The target is the bacterial small ribosomal subunit protein bS20: MANTPSALKNIRITERRTSQNNFWRVRMKKALKDLRLNKDKSKTEELARKAQSIISKAAKRRVVHKNKAARLVARIFNK

The starting binder is a 126-residue nanobody: QVQLVESGGGLVQAGGSLRLSCAVSGRTFSEYAMGWFRQAPGKEREFVAGISWDGDRTYVADSAKGRFTISRDNAKNSVYLQMDSLKPEDTALYYCAAEDFAVKSVSDDERDYDYWGQGTQVTVSS

Computed backbone of the complex, before any changes:
Amino acid sequence: MANTPSALKNIRITERRTSQNNFWRVRMKKALKDLRLNKDKSKTEELARKAQSIISKAAKRRVVHKNKAARLVARIFNK
Amino acid sequence: QVQLVESGGGLVQAGGSLRLSCAVSGRTFSEYAMGWFRQAPGKEREFVAGISWDGDRTYVADSAKGRFTISRDNAKNSVYLQMDSLKPEDTALYYCAAEDFAVKSVSDDERDYDYWGQGTQVTVSS
């Protein structure tokens, strides 16, 4: 198969999007891990607000669907 | 890539027991919340049981409460479903699923689970 200019452009776009998605997924997972492993009750609200902020930014960048983001945020503020 | 492989299904008489296992590839298993779902022919997939990343919290669907027990072994990268007092209504394809964005609570919503196995068949005859 010959590579066309459109096919090469689509490969580069896909690679860039995958790299951006990985960045936000890593940040989300770290924030959620910090929150769920936290044993210091005085830091719980701070860590939850940080996680909410990161989740919301990831949703704006379409790294996660907005409905998944809303479910995650609801769960981090409920038990 | 994360792979989930279920095993332990089979044919069993009503009132019998089965133990399902799910082996999860990779080094991040201890970060996942895990769940079991099932789908009978002509029905929608439904939640059966779930367990938090550290095993501290479990949640079992009402239809299975008192009969099914979920557990995990993080050293073996495995999650288990002990099914006792099986009924013909338990006949289904059973799926193991993993939630990558784990929080303290256990989700019964399949949309919260990111990785899925291919399923193992459980058939309960009367």

The site is a mostly helical surface with a strong positive charge. Target residues M28, L32, L35, L37, L72 and I76 provide nonpolar surface among the basic R25, K29, K33, R36, K68, R71 and R75. The binder meets it mainly through CDR3, with help from E31 in CDR1 and W53 in CDR2. Numbering is sequential along each chain, with no antibody scheme applied.

Nothing here has been measured: the structures and the effects on binding all come from a model. Each variant is compared with the reference, meaning the best design so far, which is initially the starting nanobody.

## Variant 1: CDR3 positions 102 and 111

Once the A102Q + R111T variant is adopted, the binder is predicted to bind much more loosely. Q102 keeps alanine's backbone hydrogen bond and packing with target R36. T111 keeps the backbone bond to target R71 and replaces arginine's packing with another hydrogen bond, removing a close pairing of like charges.

That sounds attractive, and binder Y115 also gains a hydrogen bond to target R25. However, binder D100, F101 and K104 lose packing against target K29, K68 and R36 respectively, so the loop may sit less snugly overall. Neither change is kept.

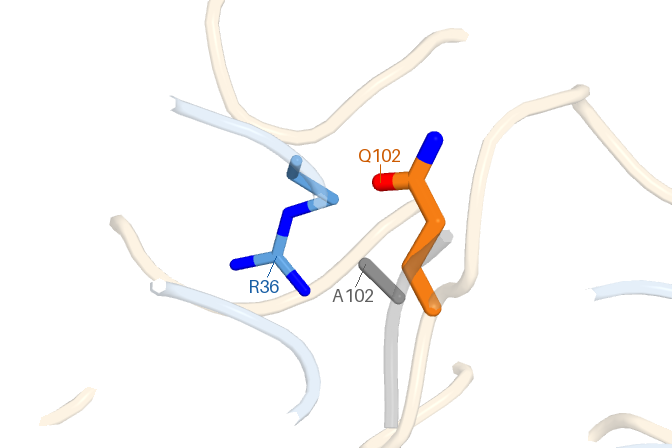
A102Q beside target R36, with the old side chain in gray, the new one in orange and the target in blue. Throughout, dashed lines are the polar contacts of just the one model drawn; a bond that most other predictions lack is treated as absent in the text.

## Variant 2: CDR3 positions 105 and 107

The predicted consequence of S105D + S107A is greatly weakened binding. Binder S105 makes both a backbone and a side-chain hydrogen bond to target R75. Aspartate keeps only the backbone bond and rests against target K79, forming no salt bridge with either. Position 107 just grazes R75 before and after. The lost hydrogen bond may contribute, and a basic neighborhood evidently does not guarantee a new acid a partner.

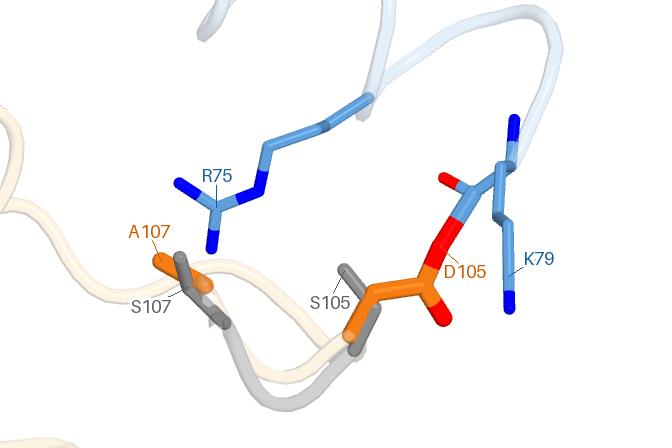
S105D + S107A with target R75 and K79.

## Variant 3: CDR3 positions 109 and 112

If I had to sum up the prediction for D109E + D112E, it'd be "much worse". In the reference, binder D112 forms salt bridges with target R71 and R75, while D109 only brushes R71. Both changes preserve charge and add one methylene, yet the model cannot place this variant reliably. I suspect the longer side chain at 112 fits poorly against the arginines, but there are no dependable new contacts to check.

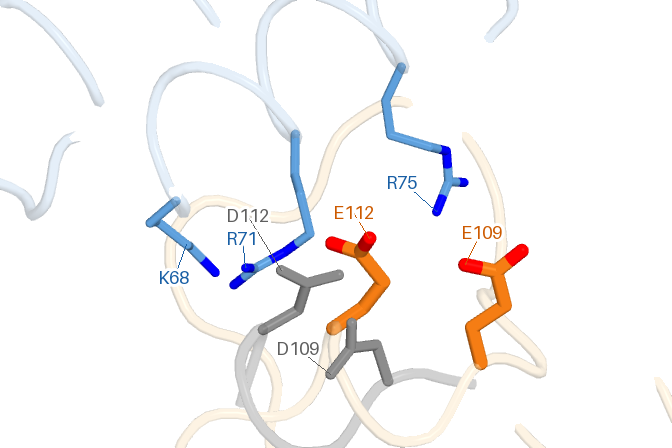
D112E + D109E with target K68, R71 and R75.

## Variant 4: CDR3 positions 100 and 109

Once D100N + D109W is made, the modelled interaction is severely undermined. Binder D100 normally pairs with target R25 and K29. Asparagine has a similar shape but no charge, and tryptophan replaces another acid with a bulky ring near target R71. No trustworthy bound arrangement emerges. Losing negative charge against such a basic surface is a plausible cause, though the added bulk could matter too.

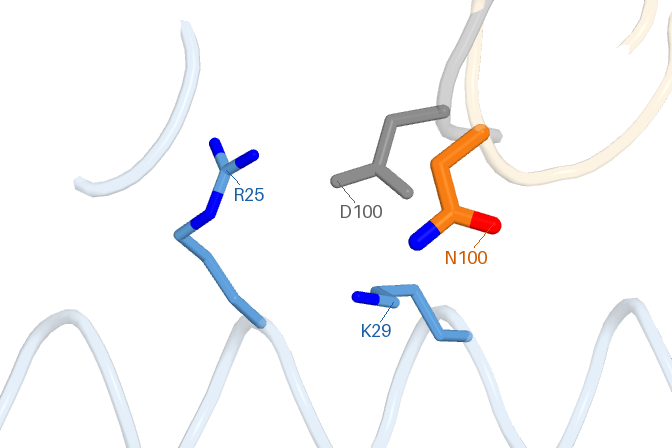
D100N, laid onto the reference pose, with target R25 and K29.

## Variant 5: positions 31 and 101

If the binder is given E31R + F101M, it is expected to bind far worse. E31R turns a salt-bridge partner of target K33 into a like charge. F101M removes the CDR3 ring that lies against target M28, L32 and L72 and alongside R25, K29 and K68. Methionine is hydrophobic too, but flexible and without a broad, flat face. The binding geometry becomes uncertain, and either change could be responsible.

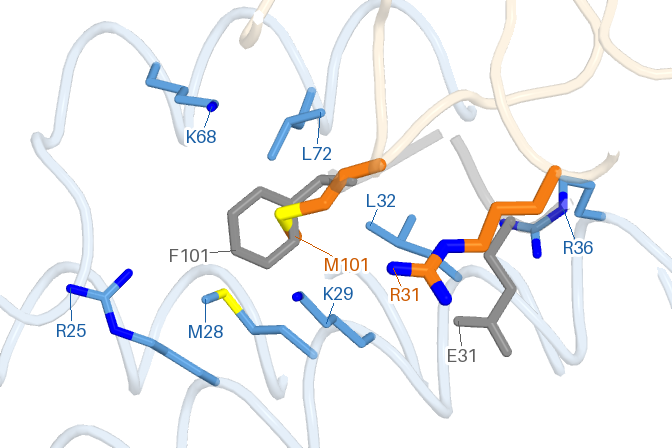
F101M + E31R with target residues including M28, L32, R36 and L72.

## Variant 6: CDR3 positions 101 and 105

Introducing F101L + S105D sharply lowers the binder's predicted affinity. Leucine still reaches target M28, L32 and L72, but loses phenylalanine's contacts with R25, K29 and K68. D105 has no consistent partner, so serine's bonds to target R75 are gone. Binder E31 also switches from target K33 to K29, and binder A102 and K104 lose their packing against target R36.

Leucine appears to cover only the middle of the patch. Since S105D also featured in variant 2, though, I can't charge the whole loss to F101L.

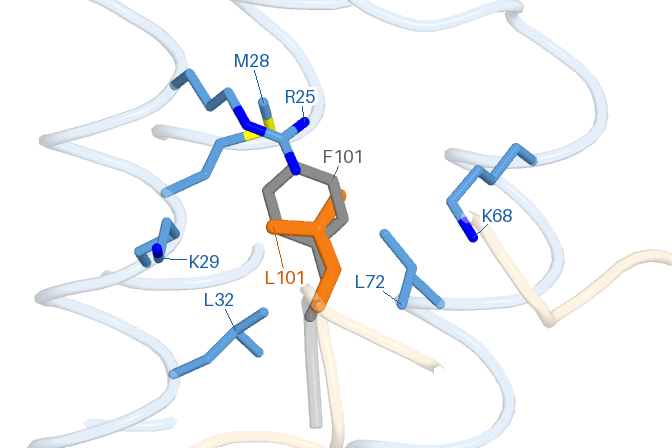
F101L with target R25, M28, K29, L32, K68 and L72.

## Variant 7: positions 57 and 107

With R57G + S107N adopted, the binder is expected to hold the target more loosely. Position 57 in CDR2 makes no lasting target contact as either residue. N107 lies against target R75 more fully than serine does, while binder A102 loses its packing with target R36. These small shifts don't clearly explain the decline, and the reference stands.

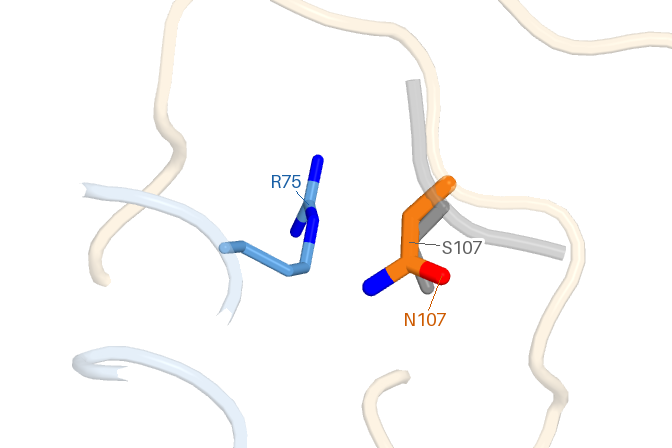
S107N beside target R75.

## Variant 8: CDR3 positions 101 and 111

The computed consequence of F101E + R111G is drastically weakened binding. Glutamate might seem suited to the basic residues around binder position 101, but the ring it replaces also covers target M28, L32 and L72, where burying a charge would be costly. Glycine at 111 removes the side chain lying along target R71 and makes the loop more flexible. The model finds no convincing complex, so both explanations remain inferences.

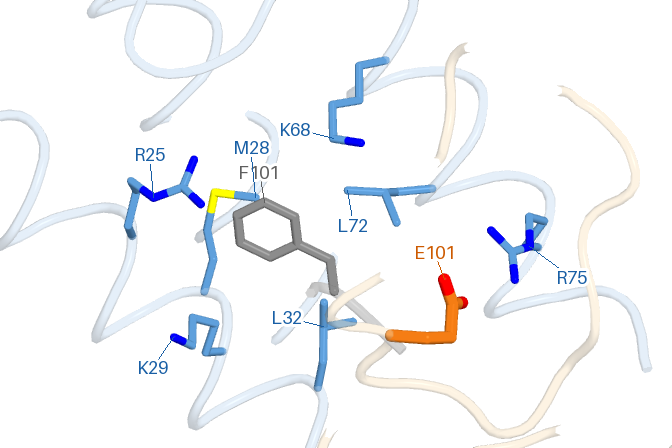
F101E, laid onto the reference pose, with target residues including M28, L32 and L72.

## Variant 9: positions 31 and 114

In a word, the prediction for E31D + D114E is "better". In CDR1, D31 retains glutamate's salt bridge to target K33 and adds one to R36. In CDR3, E114 pairs with target K68 just as aspartate does.

The shorter acid at 31 seems to put its carboxylate where both basic side chains can reach it. That is the likelier source of the gain, although the changes are not tested separately. Both carry forward into the new reference.

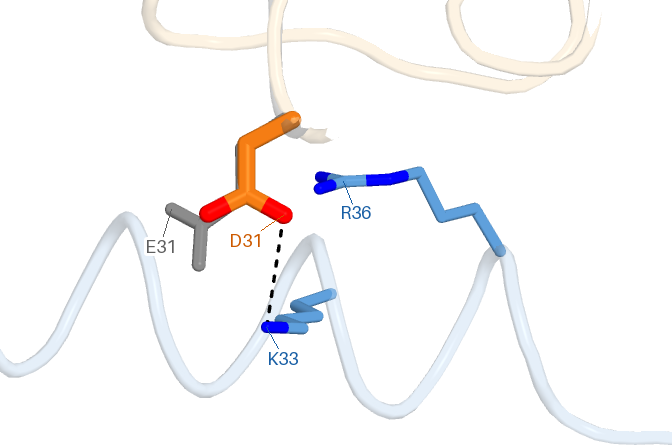
E31D with target K33 and R36.

## Variant 10: CDR3 positions 105 and 112

After S105A + D112G, the predicted interaction is badly undermined. Both binder positions face target R75 in the reference. Alanine removes the hydroxyl at 105, and glycine removes the carboxylate at 112, which also pairs with target R71. The binder no longer has a well-defined placement, consistent with these arginines needing an acidic partner. The reference stays at variant 9.

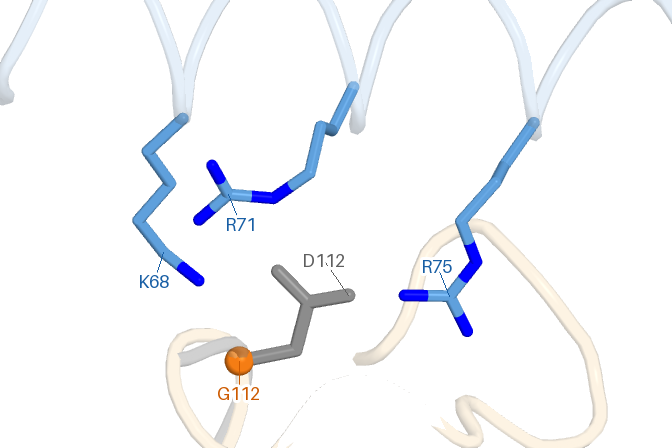
D112G, laid onto the reference pose, with target K68, R71 and R75.

## Variant 11: CDR3 positions 101 and 107

Given F101I + S107D, the binder is predicted to bind much worse. Isoleucine branches close to the backbone and probably cannot span the patch around target M28, L32 and L72 as the ring does. Aspartate adds a charge where serine only skims target R75. No reliable structure results. Methionine, leucine and isoleucine at 101 have now all appeared in poor variants, which suggests that hydrophobicity alone is insufficient, although each came with a second change.

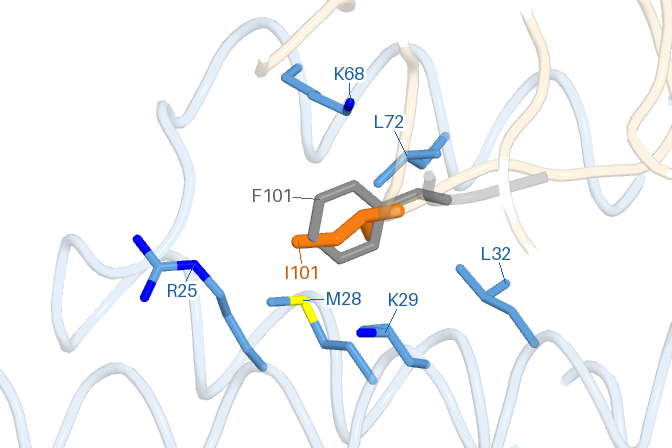
F101I with target residues including M28, K29, L32 and L72.

## Variant 12: positions 31 and 102

Introducing D31E + A102Y greatly reduces the computed affinity. Back as glutamate, binder position 31 loses its salt bridges to target K33 and R36 and only grazes K29 and K33. Y102 keeps alanine's backbone bond and packing with R36, with no new partner for its ring.

Glutamate pairs with K33 in the starting design, so its failure to do so here may reflect a nudge from the tyrosine. As with glutamine in variant 1, extra bulk at 102 brings no visible benefit.

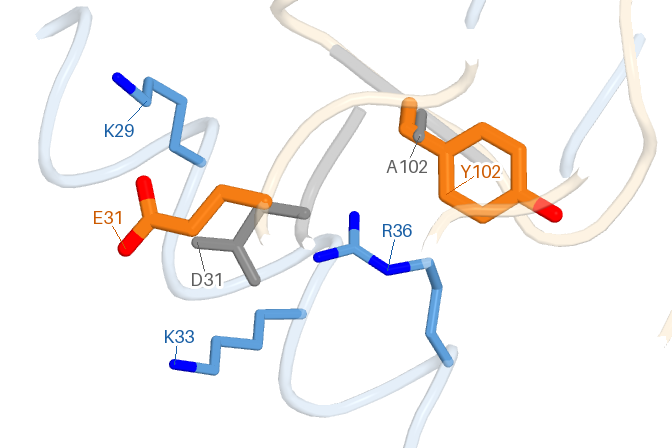
A102Y + D31E with target K29, K33 and R36.

## Variant 13: positions 31 and 112

On adopting D31Q + D112G, the binder is predicted to bind far more loosely. This removes the acid serving target K33 and R36 along with the one serving R71 and R75. Glutamine can hydrogen bond but cannot form a salt bridge, and glycine has no side chain to offer. As in the earlier variant containing D112G, the model cannot settle on a bound position.

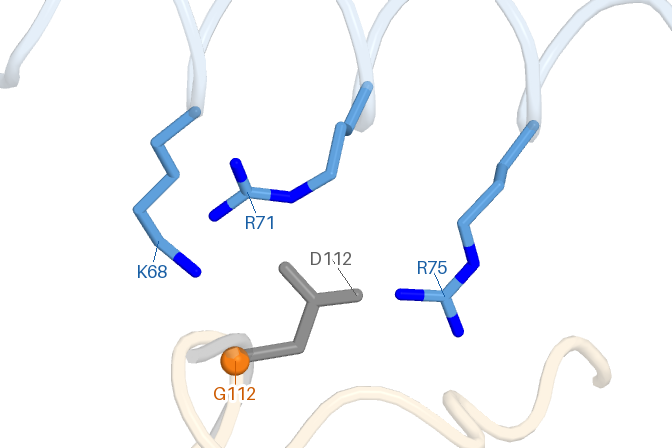
D112G, laid onto the reference pose, with target K68, R71 and R75.

## Variant 14: CDR3 positions 99 and 100

The expected consequence of E99I + D100E is much weaker binding. Isoleucine removes the charge that pairs binder E99 with target R75. D100E lengthens the acid that, in this reference, pairs with and lies against target K29. The resulting complex is too uncertain to read. An unsatisfied arginine could explain the loss, as could a disturbance right beside binder F101.

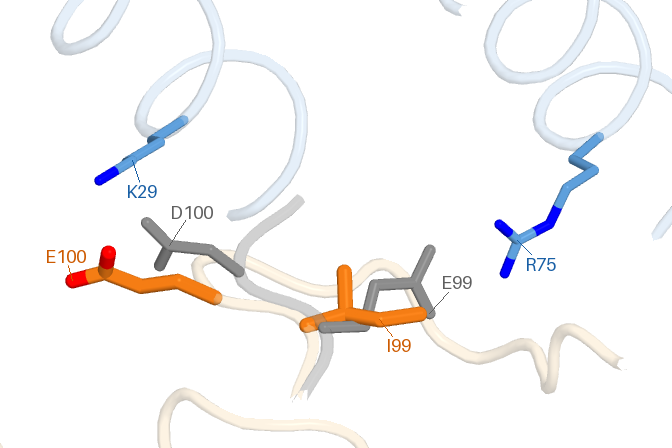
D100E + E99I, laid onto the reference pose, with target K29 and R75.

## Variant 15: CDR3 positions 99 and 114

My one-word summary of the prediction for E99D + E114D is "better". D99 keeps the salt bridge to target R75, and position 114, restored to its starting aspartate, keeps the one to K68.

With the same partners at both positions, these contacts don't explain the gain. Shorter acids have less flexibility to lose on binding and may seat the loop better, but that is conjecture. This becomes the reference, carrying D31, D99 and D114.

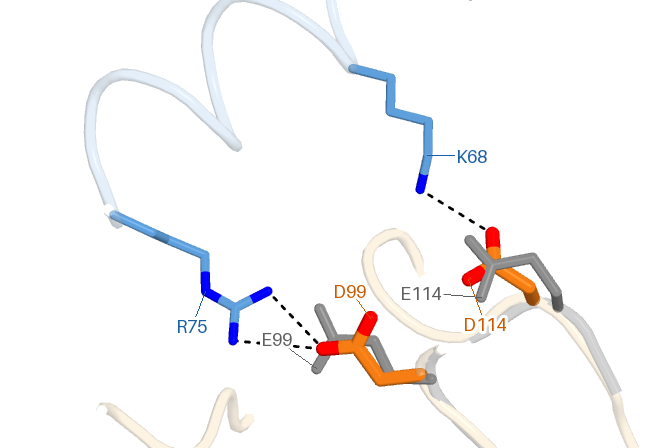
E99D + E114D with target K68 and R75.

## Variant 16: CDR3 positions 100 and 114

With D100T + D114S in place, the modelled interaction is heavily undermined. T100 gives up aspartate's salt bridges to target R25 and K29 and makes only glancing contact with K29. S114 loses the bridge to target K68 and finds no replacement. Binder F101 also loses contact with target R25. Small hydroxyl side chains appear to be poor substitutes for charges around the ring.

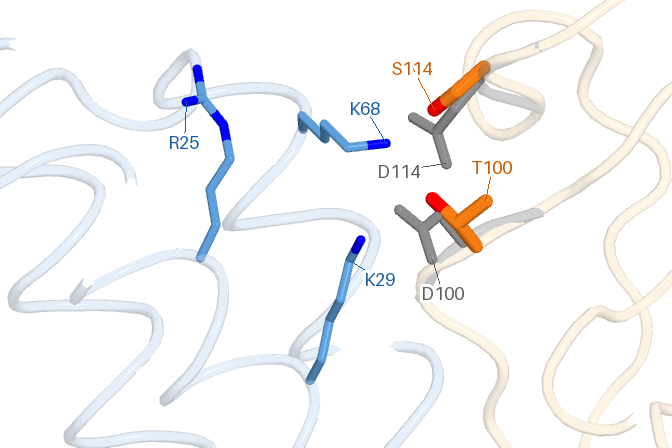
D100T + D114S with target R25, K29 and K68.

## Variant 17: CDR3 positions 104 and 105

If the binder is given K104Y + S105G, it is predicted to bind worse. Y104 leaves target R36, lysine's neighbor, to lie against L35, I76 and K79. Binder V103 also gains contacts with target L32, L35 and I76.

In exchange, G105 loses the backbone hydrogen bond to target R75, binder D112 loses its salt bridge to that same arginine, and binder A102 no longer packs against target R36. The new hydrophobic contacts apparently do not repay those losses, so neither change is kept.

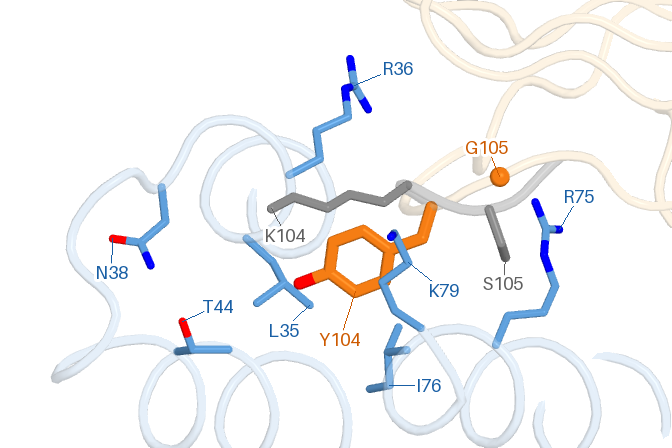
K104Y + S105G with target residues including L35, R36, R75, I76 and K79.

## Variant 18: CDR3 positions 100 and 105

Introducing D100T + S105G lowers predicted affinity by a large margin. T100 again loses the salt bridges to target R25 and K29, and G105 again lets go of target R75. Binder F101 and A102 lose packing against target R25 and R36 respectively.

Binder D31 gains packing with target K33 and a backbone bond to R36, and binder V103 reaches target I76. These look like signs of a shifted binder, and they do not make up for the losses.

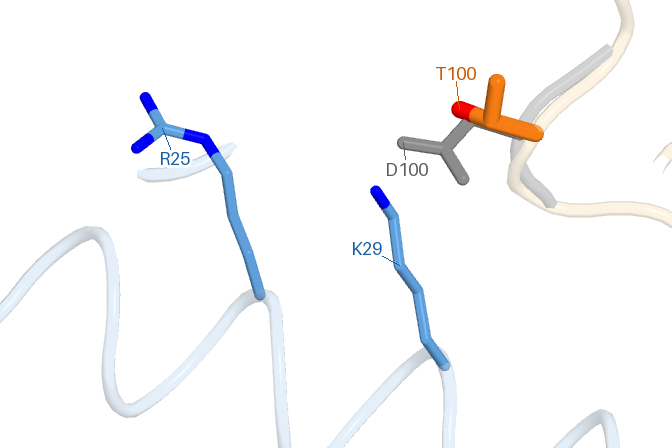
D100T with target R25 and K29.

## What the predictions favor

The best design is variant 15, which differs from the start only by E31D + E99D and is predicted to bind far better, with a confidently modelled interface: QVQLVESGGGLVQAGGSLRLSCAVSGRTFSDYAMGWFRQAPGKEREFVAGISWDGDRTYVADSAKGRFTISRDNAKNSVYLQMDSLKPEDTALYYCAADDFAVKSVSDDERDYDYWGQGTQVTVSS

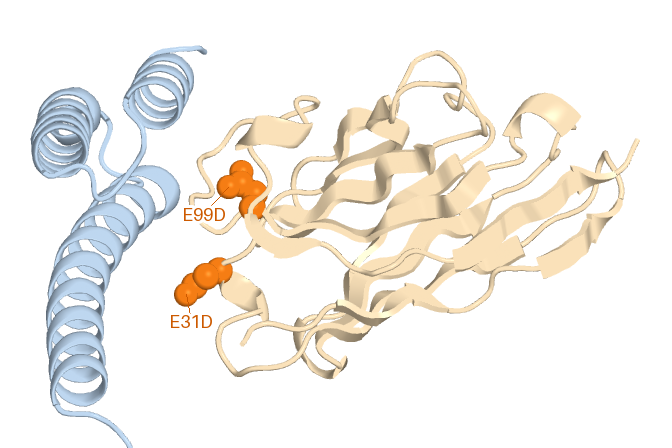
The final complex, with the target in pale blue, the binder in pale orange and the side chains that differ from the start as orange spheres.

Because the changes come in pairs, preferences at single positions are inferred. The predictions favor an aromatic ring surrounded by well-placed acids. Binder F101 covers target M28, L32 and L72, while binder W53 lies against target R36 and L37. Aspartates serve the basic residues: binder D31 for target K33 and R36, D99 for R75, D100 for R25 and K29, D112 for R71 and R75, and D114 for K68. Glutamate also makes the bridge at 31, 99 and 114, but the best combination uses the shorter acid throughout.

The predictions also favor a small alanine at 102 and serine at 105, whose backbones hydrogen bond to target R36 and R75. Binder R111 is worth keeping despite its like charge, since both variants replacing it fare poorly. Avoid neutralizing or reversing the interface acids, lengthening those at 100 and 112, replacing the ring at 101, or adding hydrophobic contact at the cost of the polar bonds to target R75.